# Minibinder variants against Streptomyces recombination endonuclease VII

The target was recombination endonuclease VII from Streptomyces, possibly a single domain of it.

Target sequence: MGGSAFSQGVEERIGEGRARSADGRGDSGVRPAGAEGSPVEAVATSARSRTGRLSTVPYIASWSQERMRRPPVVRRTGAEGEGIGFPGESAYDRDWRGVLWTRQILARGKGRPQYHTVHTLRQRRAMRHMLCQVCGGPTPEDGPRLFVLRDVGRPVEEGERTTAPPVCVPCARISVRECPRLREGHVAALVGRPYAWGVAGIVHHPVTLEPLDTALQEVSYEDLAVRWTLAHRLIVTLHDCTPVDLDALAA

Starting binder: MSKELEELTNKLQKEFEKQGKNETIDEIIKAVEKLVPDYPLAKEVLKELAKKGEADKDFAEIVLDELEN

In silico complex, binder last:
């Protein structure tokens, strides 16, 4: 079975035209990171990215040897109450909020780049430190950060949630110059205050420990369901958003 | 850089070349702790490893980030 969200058929529901809880493009209003129409996918289809060299593949994209490891989920009682855990888990299976995270092999550059998948640790790292999802370098610290999201029929809005890390201006400029389709499928904003909001993950039933849904669900850190969630992506909420024109960046 | 730091950095680099293909972050950190049990020294070794190639840099920086959290 392939990677978590993308290869169990489950990922195709996040950010794709699900009808129930979203504006027709996704159930949560969260714009997905990675291969699901993000700037990573647009850059990955450029001729430069097809060489397979490490520096030409988006930072957060998985590589074929970076397989998911899926130990059984077990009940675990911690200081915060009941939730899920792994047999033989260590402190490194949890983030700084105590949320359990899926395991994925870390072997960037090994095998083939998988432009349609997102590596869970690199996505989390990029979101935590505001690193460019394409090059992995820092985005500017002394001003708003550039976010480029899939166009779902609306601009980037105040309080919007996303799993897409920022993009540095140099990477955005190169992407626009080398992939004109990026401008047609994406919207952009300068964001003054991106906050960690929660996780996208698999929520487990507190009695049976079976997944409640095969698709990733968006779970706020404030929701008790987070104790029953196996996280795959960090979600940030975007505040102080100023729309920008990608064509203006190309100049 | 001391000879000890250089030797440990090279040893860890070789270990990452062997192991980074099949390990999760937990397994990687356990290997680092086994090779360099002294935590402050392990962090310095990882910082030195991060100065080498692009693949070593990315790997070492992720490990450092997780160790420090």
């Amino acid at each position: 079975m392939g990677g978590s969200a993308f290869s169990q058929g489950v990922e195709e529901r996040i950010g794709e035209g699900r009808a129930r809880s979203a504006d027709g493009r996704g159930d949560s209003g969260v714009r997905p990171a990675g291969a699901e129409g993000s700037p990573v996918e647009a850059v990955a289809t450029s001729a430069r990215s097809r060489t397979g060299r490490l520096s030409t593949v988006p930072y957060i994209a998985s590589w074929s040897q970076e397989r998911m490891r899926r130990p059984p989920v077990v009940r675990r009682t911690g200081a915060e109450g009941e939730g899920i855990g792994f047999p033989g888990e260590s402190a490194y299976d949890r983030d700084w909020r105590g949320v359990l995270w899926t395991r994925q092999i870390l072997a960037r550059g090994k095998g083939r780049p998988q432009y349609h998948t997102v590596h869970t640790l690199r996505q989390r790292r990029a979101m935590r430190h505001m690193l460019c999802q394409v090059c992995g370098g820092p985005t500017p610290e002394d001003g708003p950060r550039l976010f480029v999201l899939r166009d779902v029929g609306r601009p980037v809005e105040e309080g919007e949630r996303t799993t897409a890390p920022p993009v540095c201006v140099p990477c955005a400029r190169i992407s626009v110059r080398e992939c004109p389709r990026l401008r047609e499928g994406h919207v952009a904003a300068l964001v003054g205050r991106p906050y960690a909001w929660g996780v996208a993950g698999i929520v487990h039933h507190p009695v049976t420990l079976e997944p409640l849904d095969t698709a990733l669900q968006e779970v706020s850190y404030e929701d008790l369901a987070v104790r029953w969630t196996l996280a795959h992506r960090l979600i940030v909420t975007l505040h102080d958003c100023t729309p920008v024109d990608l064509d203006a960046l190309a100049a | 850089m001391s000879k000890e730091l250089e030797e440990l950095t090279n040893k860890l680099q070789k270990e990452f070349e062997k192991q980074g293909k099949n390990e999760t972050i937990d397994e990687i950190i356990k290997a680092v702790e086994k090779l360099v049990p002294d935590y402050p020294l392990a962090k310095e070794v990882l910082k030195e490893l991060a100065k080498k190639g692009e693949a070593d840099k990315d790997f070492a920086e992720i490990v450092l980030d997780e160790l420090e959290n």

All structures and binding effects described here were predicted by computation, not measured in experiments.

## 1. E61L+N69L

Binder E61, in helix 4, formed a salt bridge with target R125, and the binder's terminal N69 hydrogen-bonded to target R128. Changing both to leucine was predicted to diminish binding. No reliable pose emerged, but leucine cannot supply either polar side-chain interaction, which may explain the loss.

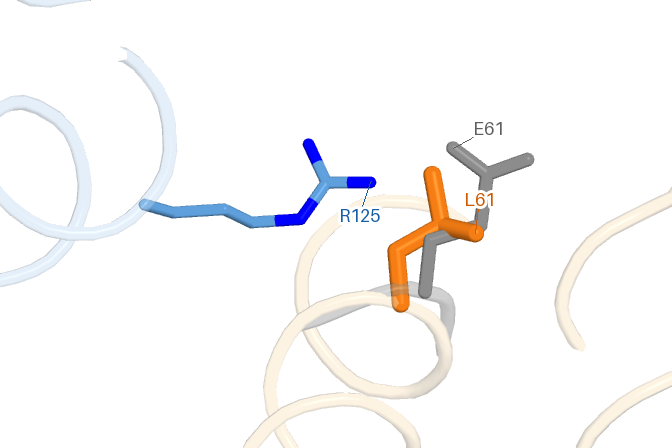
E61L beside target R125, with the old side chain gray, the new one orange and the target's residues blue. Dashes in these pictures mark polar contacts in a single prediction; a bond that most other predictions lack is treated as absent in the text.

## 2. T24Y+D65N

Binder loop residue T24 rested against target R69 and R103, while D65 in helix 4 hydrogen-bonded to target H129. This variant was a far poorer predicted binder and could not be placed confidently. Tyrosine may have crowded the loop, although the edits were not separated.

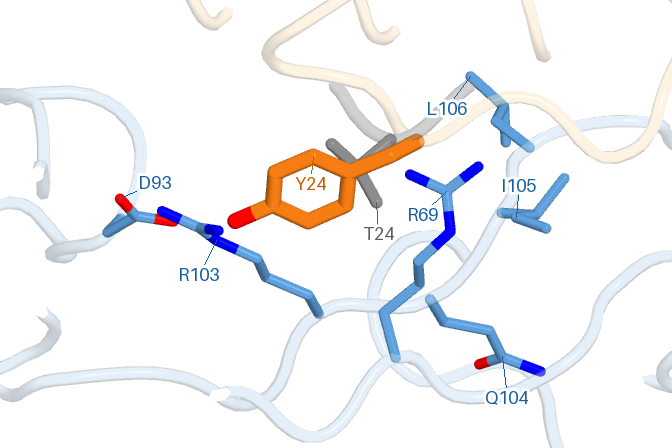
T24Y overlaid on the earlier pose, near target R69, R103, Q104 and I105.

## 3. E23F+L64K

In the binder's loop, E23 made a backbone-to-backbone hydrogen bond with target L106; L64 in helix 4 had no consistent partner. The pair was expected to hurt badly, and the binding mode became uncertain. Phenylalanine might have altered the loop, or lysine the binder's own packing.

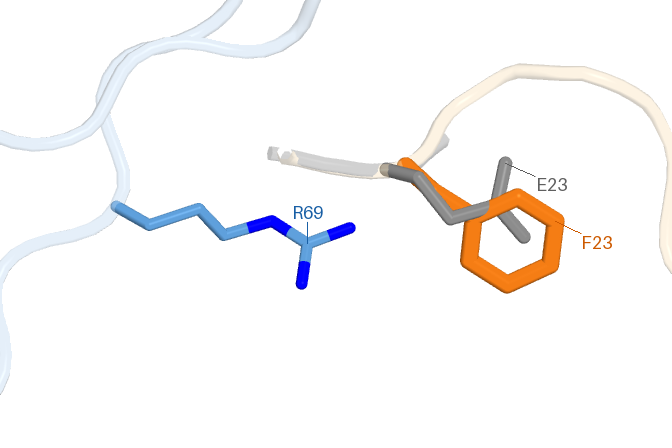
E23F beside target R69.

## 4. D58W

Binder D58, in helix 4, hydrogen-bonded to target Y59. Tryptophan here was predicted to be strongly deleterious, leaving no dependable pose. A bulky, uncharged ring probably suited this spot near target R108 and R122 much less than a small acid did.

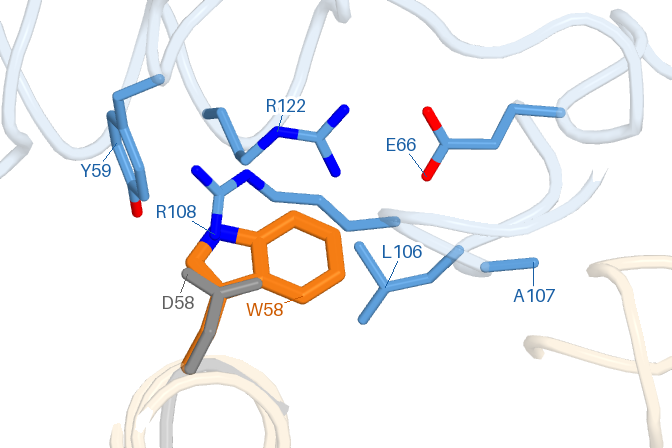
D58W overlaid on the earlier pose, near target Y59, E66, R108 and R122.

## 5. K21F+N22D

Both binder loop residues made only glancing contact, K21 with target I105 and A107, and N22 with target R69 and I105. Together the edits were predicted to be harmful. With no trustworthy pose, the contacts offered no explanation.

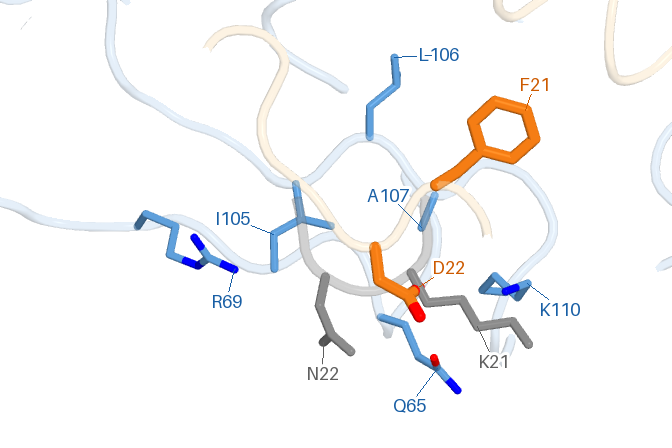
K21F+N22D near target Q65, R69, I105 and A107.

## 6. K21G+F59I

Binder K21 grazed target I105 and A107, and F59 in helix 4 lay against target L106. These edits were predicted to boost binding greatly, and the variant replaced the start as the working design.

The G21 backbone hydrogen-bonded to target Q65, while I59 only brushed L106. Binder D58 gained a salt bridge with target R122, which binder I62 stopped packing against. Glycine's flexibility may have let the loop settle better, but neither edit was made alone.

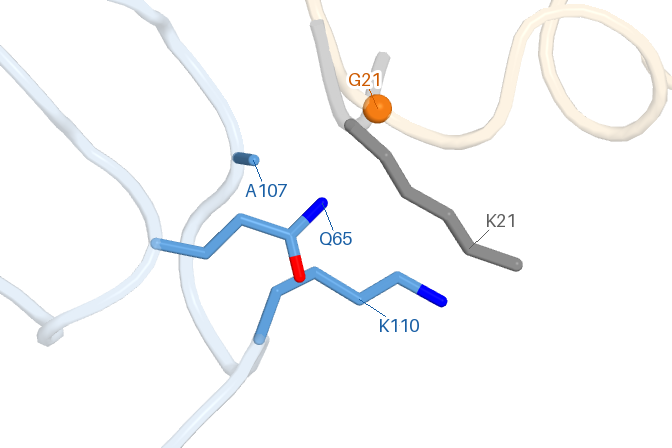
K21G near target Q65, A107 and K110.

## 7. G21F

The working design's G21 bonded through its backbone to target Q65. Phenylalanine there made a much poorer predicted binder. The ring merely skimmed target I105, L106 and A107, and the pose shifted, breaking binder E23's backbone bond to target L106 and binder E27's salt bridge with target R69. The loop seemingly needed glycine's small size or backbone freedom.

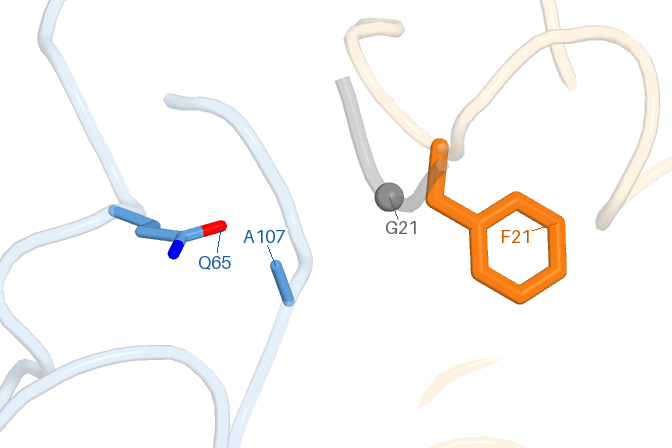
G21F near target Q65 and A107.

## 8. E27Q+A55V

Binder E27, in helix 2, paired with target R69, and A55 in helix 4 lightly touched target L54 and R108. The combination was expected to hurt. Q27 had no stable partner and binder N22 lost a backbone hydrogen bond to R69, while V55 kept alanine's faint contacts. Removing the charge opposite R69 seemed the likelier cause.

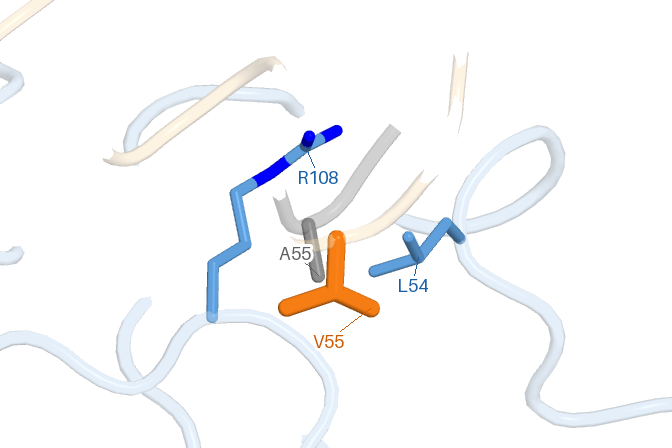
A55V near target L54 and R108.

## 9. T24L

Binder T24 sat against target R69. Leucine was predicted to diminish binding sharply, even though it packed against target R69, R103, Q104 and I105, and new packing appeared at target Y92 and W96. Binder N22 and E27 lost their polar links to R69, and binder D26 its hydrogen bond to target S90. The added bulk apparently displaced interactions worth more than the extra packing.

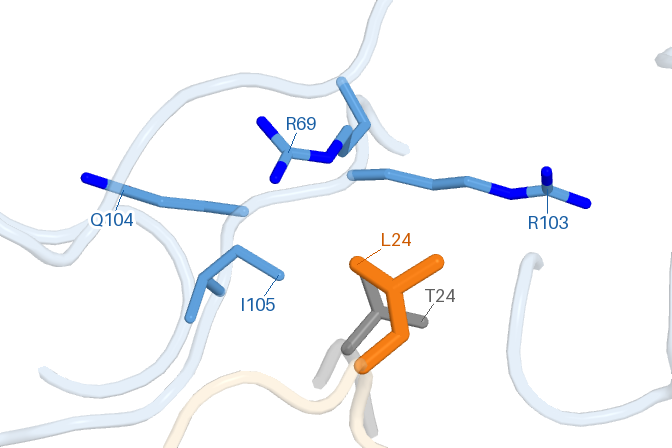
T24L among target R69, R103, Q104 and I105.

## 10. D65K+L67Y

In binder helix 4, D65 formed a salt bridge with target R125 and both packed against and hydrogen-bonded to target H129; L67 leaned on target Y92. The edits were predicted to be very harmful, and no convincing pose remained. The nearby target arginines may have repelled lysine, though tyrosine could also have fitted poorly.

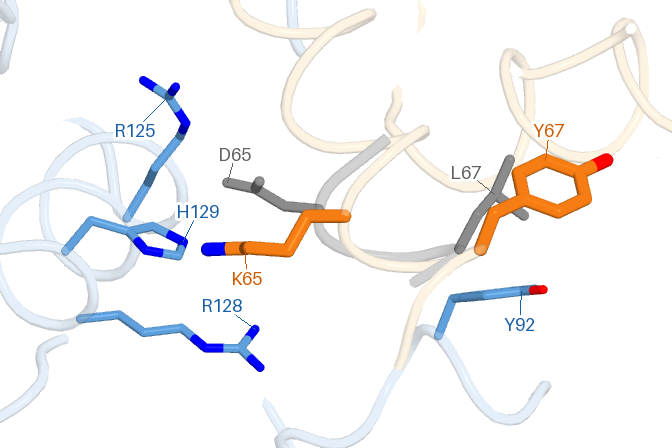
D65K+L67Y overlaid on the earlier pose, near target Y92, R125, R128 and H129.

## 11. D65F

This edit removed the binder aspartate that bonded to target R125 and H129. The result was a better predicted binder and became the working design.

F65 packed against target R124, R125, R128 and H129, and binder I62 gained packing with target L121, R122 and R125. Arginine and histidine offer flat surfaces to an aromatic ring, which probably more than repaid the lost salt bridge.

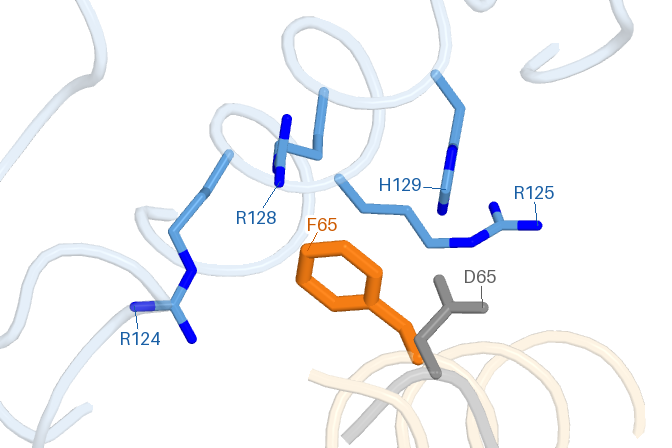
D65F among target R124, R125, R128 and H129.

## 12. D26N+I59F

Binder D26, in helix 2, hydrogen-bonded to target S90, and I59 just reached target L106. Editing both was predicted to be deleterious. N26 bonded to target S90 and D93, and F59 packed against L106, but binder D58 switched its salt bridge from target R122 to R108. Binder E61 and I62 lost packing with target R125 and R122, respectively. The larger residue at 59 may have nudged helix 4, though D26N could have contributed.

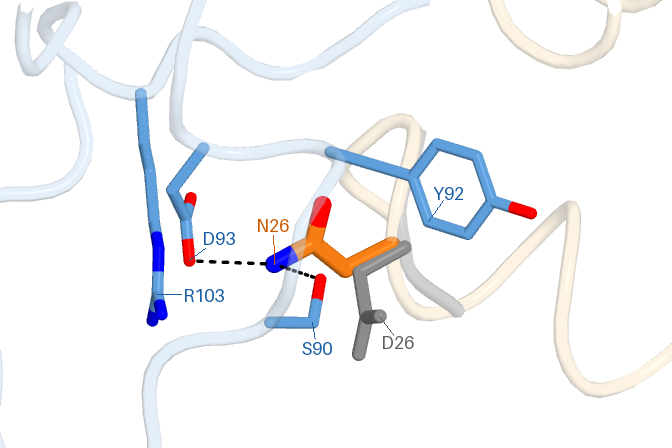
D26N near target S90, Y92, D93 and R103.

## 13. E33F+E61D

Binder E33, in helix 2, grazed target Y92, while E61 packed against and formed a salt bridge with target R125. The pair was expected to help, and both edits joined the working design. F33 and D61 kept the same contacts, and binder D58 came near the like-charged target E66, so the contacts did not explain the gain.

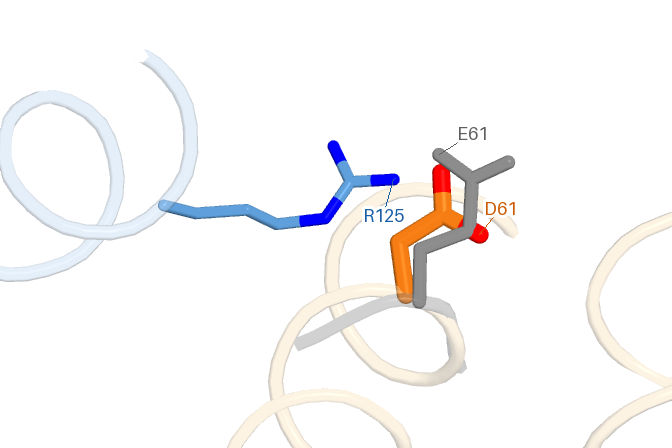
E61D beside target R125.

## 14. T24S

Binder T24 still rested on target R69. Trimming it to serine gave a poorer predicted binder. S24 lost that packing and only brushed target R103, Q104 and I105. Since leucine had also fared poorly, threonine's compact, branched shape probably matched the available space.

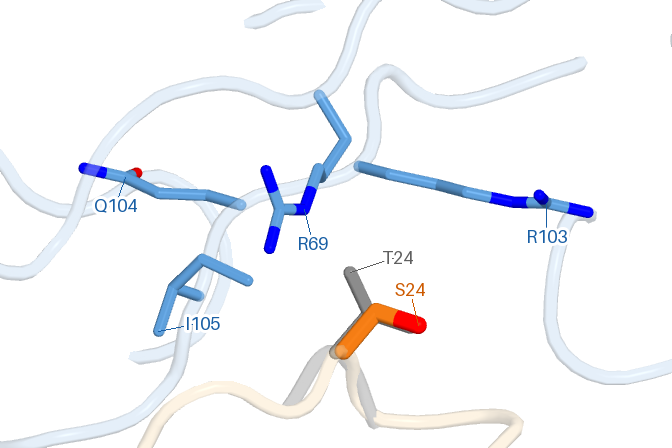
T24S near target R69, R103, Q104 and I105.

## 15. E23Y+F65Q

Binder E23 bonded through its backbone to target L106, and F65 lay against target R124, R125, R128 and H129. These edits were expected to hurt substantially. Y23 kept the backbone bond, but Q65 packed only against R125 and H129, and binder I62 lost packing with target R122 and R125. New polar contacts with target R108 and Y59 did not compensate. Losing the ring was a plausible cause, though not an isolated one.

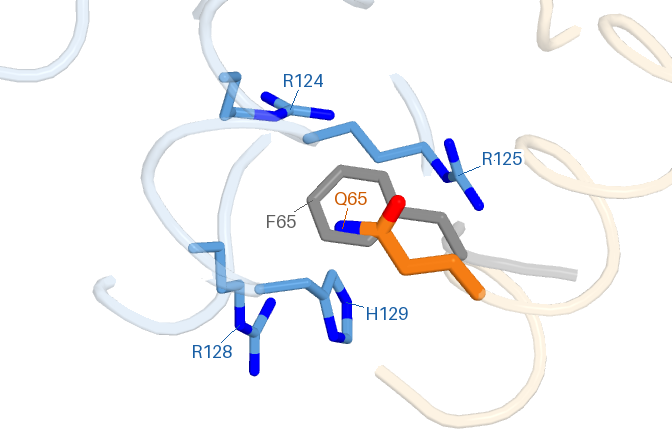
F65Q among target R124, R125, R128 and H129.

## 16. N22F

Binder loop residue N22 lightly touched target R69 and I105. Phenylalanine was predicted to diminish binding. F22 took over the backbone bond to target L106 from binder E23. Despite some new packing nearby, binder T24 came off target R69 and binder D26 lost its hydrogen bond to target S90, suggesting that the loop had slipped out of register.

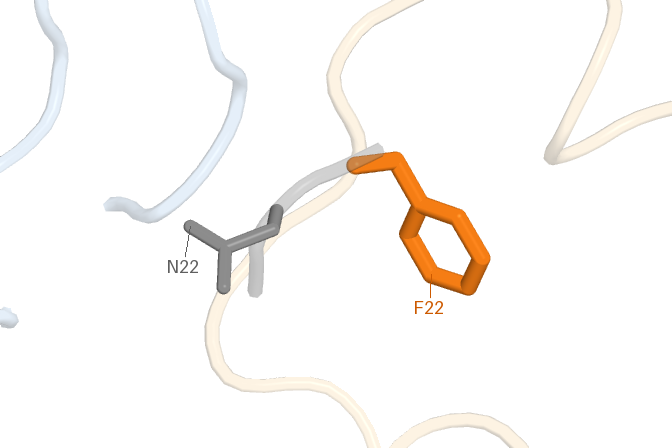
N22F, with the old binder overlaid on the new pose.

## What the predictions favor

Variant 13, carrying K21G+E33F+F59I+E61D+D65F, was the best overall: a far better predicted binder than the start, with a confidently modelled interface.

Final binder: MSKELEELTNKLQKEFEKQGGNETIDEIIKAVFKLVPDYPLAKEVLKELAKKGEADKDIADIVLFELEN

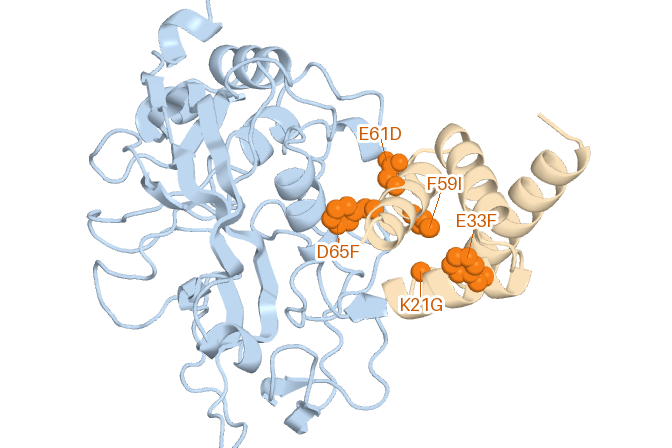
The final complex, with the target pale blue, the binder pale orange and side chains that differ from the start as orange spheres.

Along binder helix 4, the predictions favor both acids and hydrophobic groups against the target's arginine-rich helix. Binder D58, D61 and E66 paired with target R122, R125 and R124, while binder I62 and an aromatic ring at 65 supplied packing. Binder I25, I28, I29 and L67 added hydrophobic contact with target L121, L106 and Y92, although none was edited alone.

Around the binder's loop, they favor glycine at 21, threonine at 24, a backbone bond from 23 to target L106 and a hydrogen bond from 26 to target S90. Support for E27, F33, I59 and D61 came only from paired edits.

They disfavor bulky side chains at binder positions 21, 22, 24 and 58, serine at 24, and probably lysine or glutamine at 65. Extra packing is not expected to help when it costs the loop its polar contacts.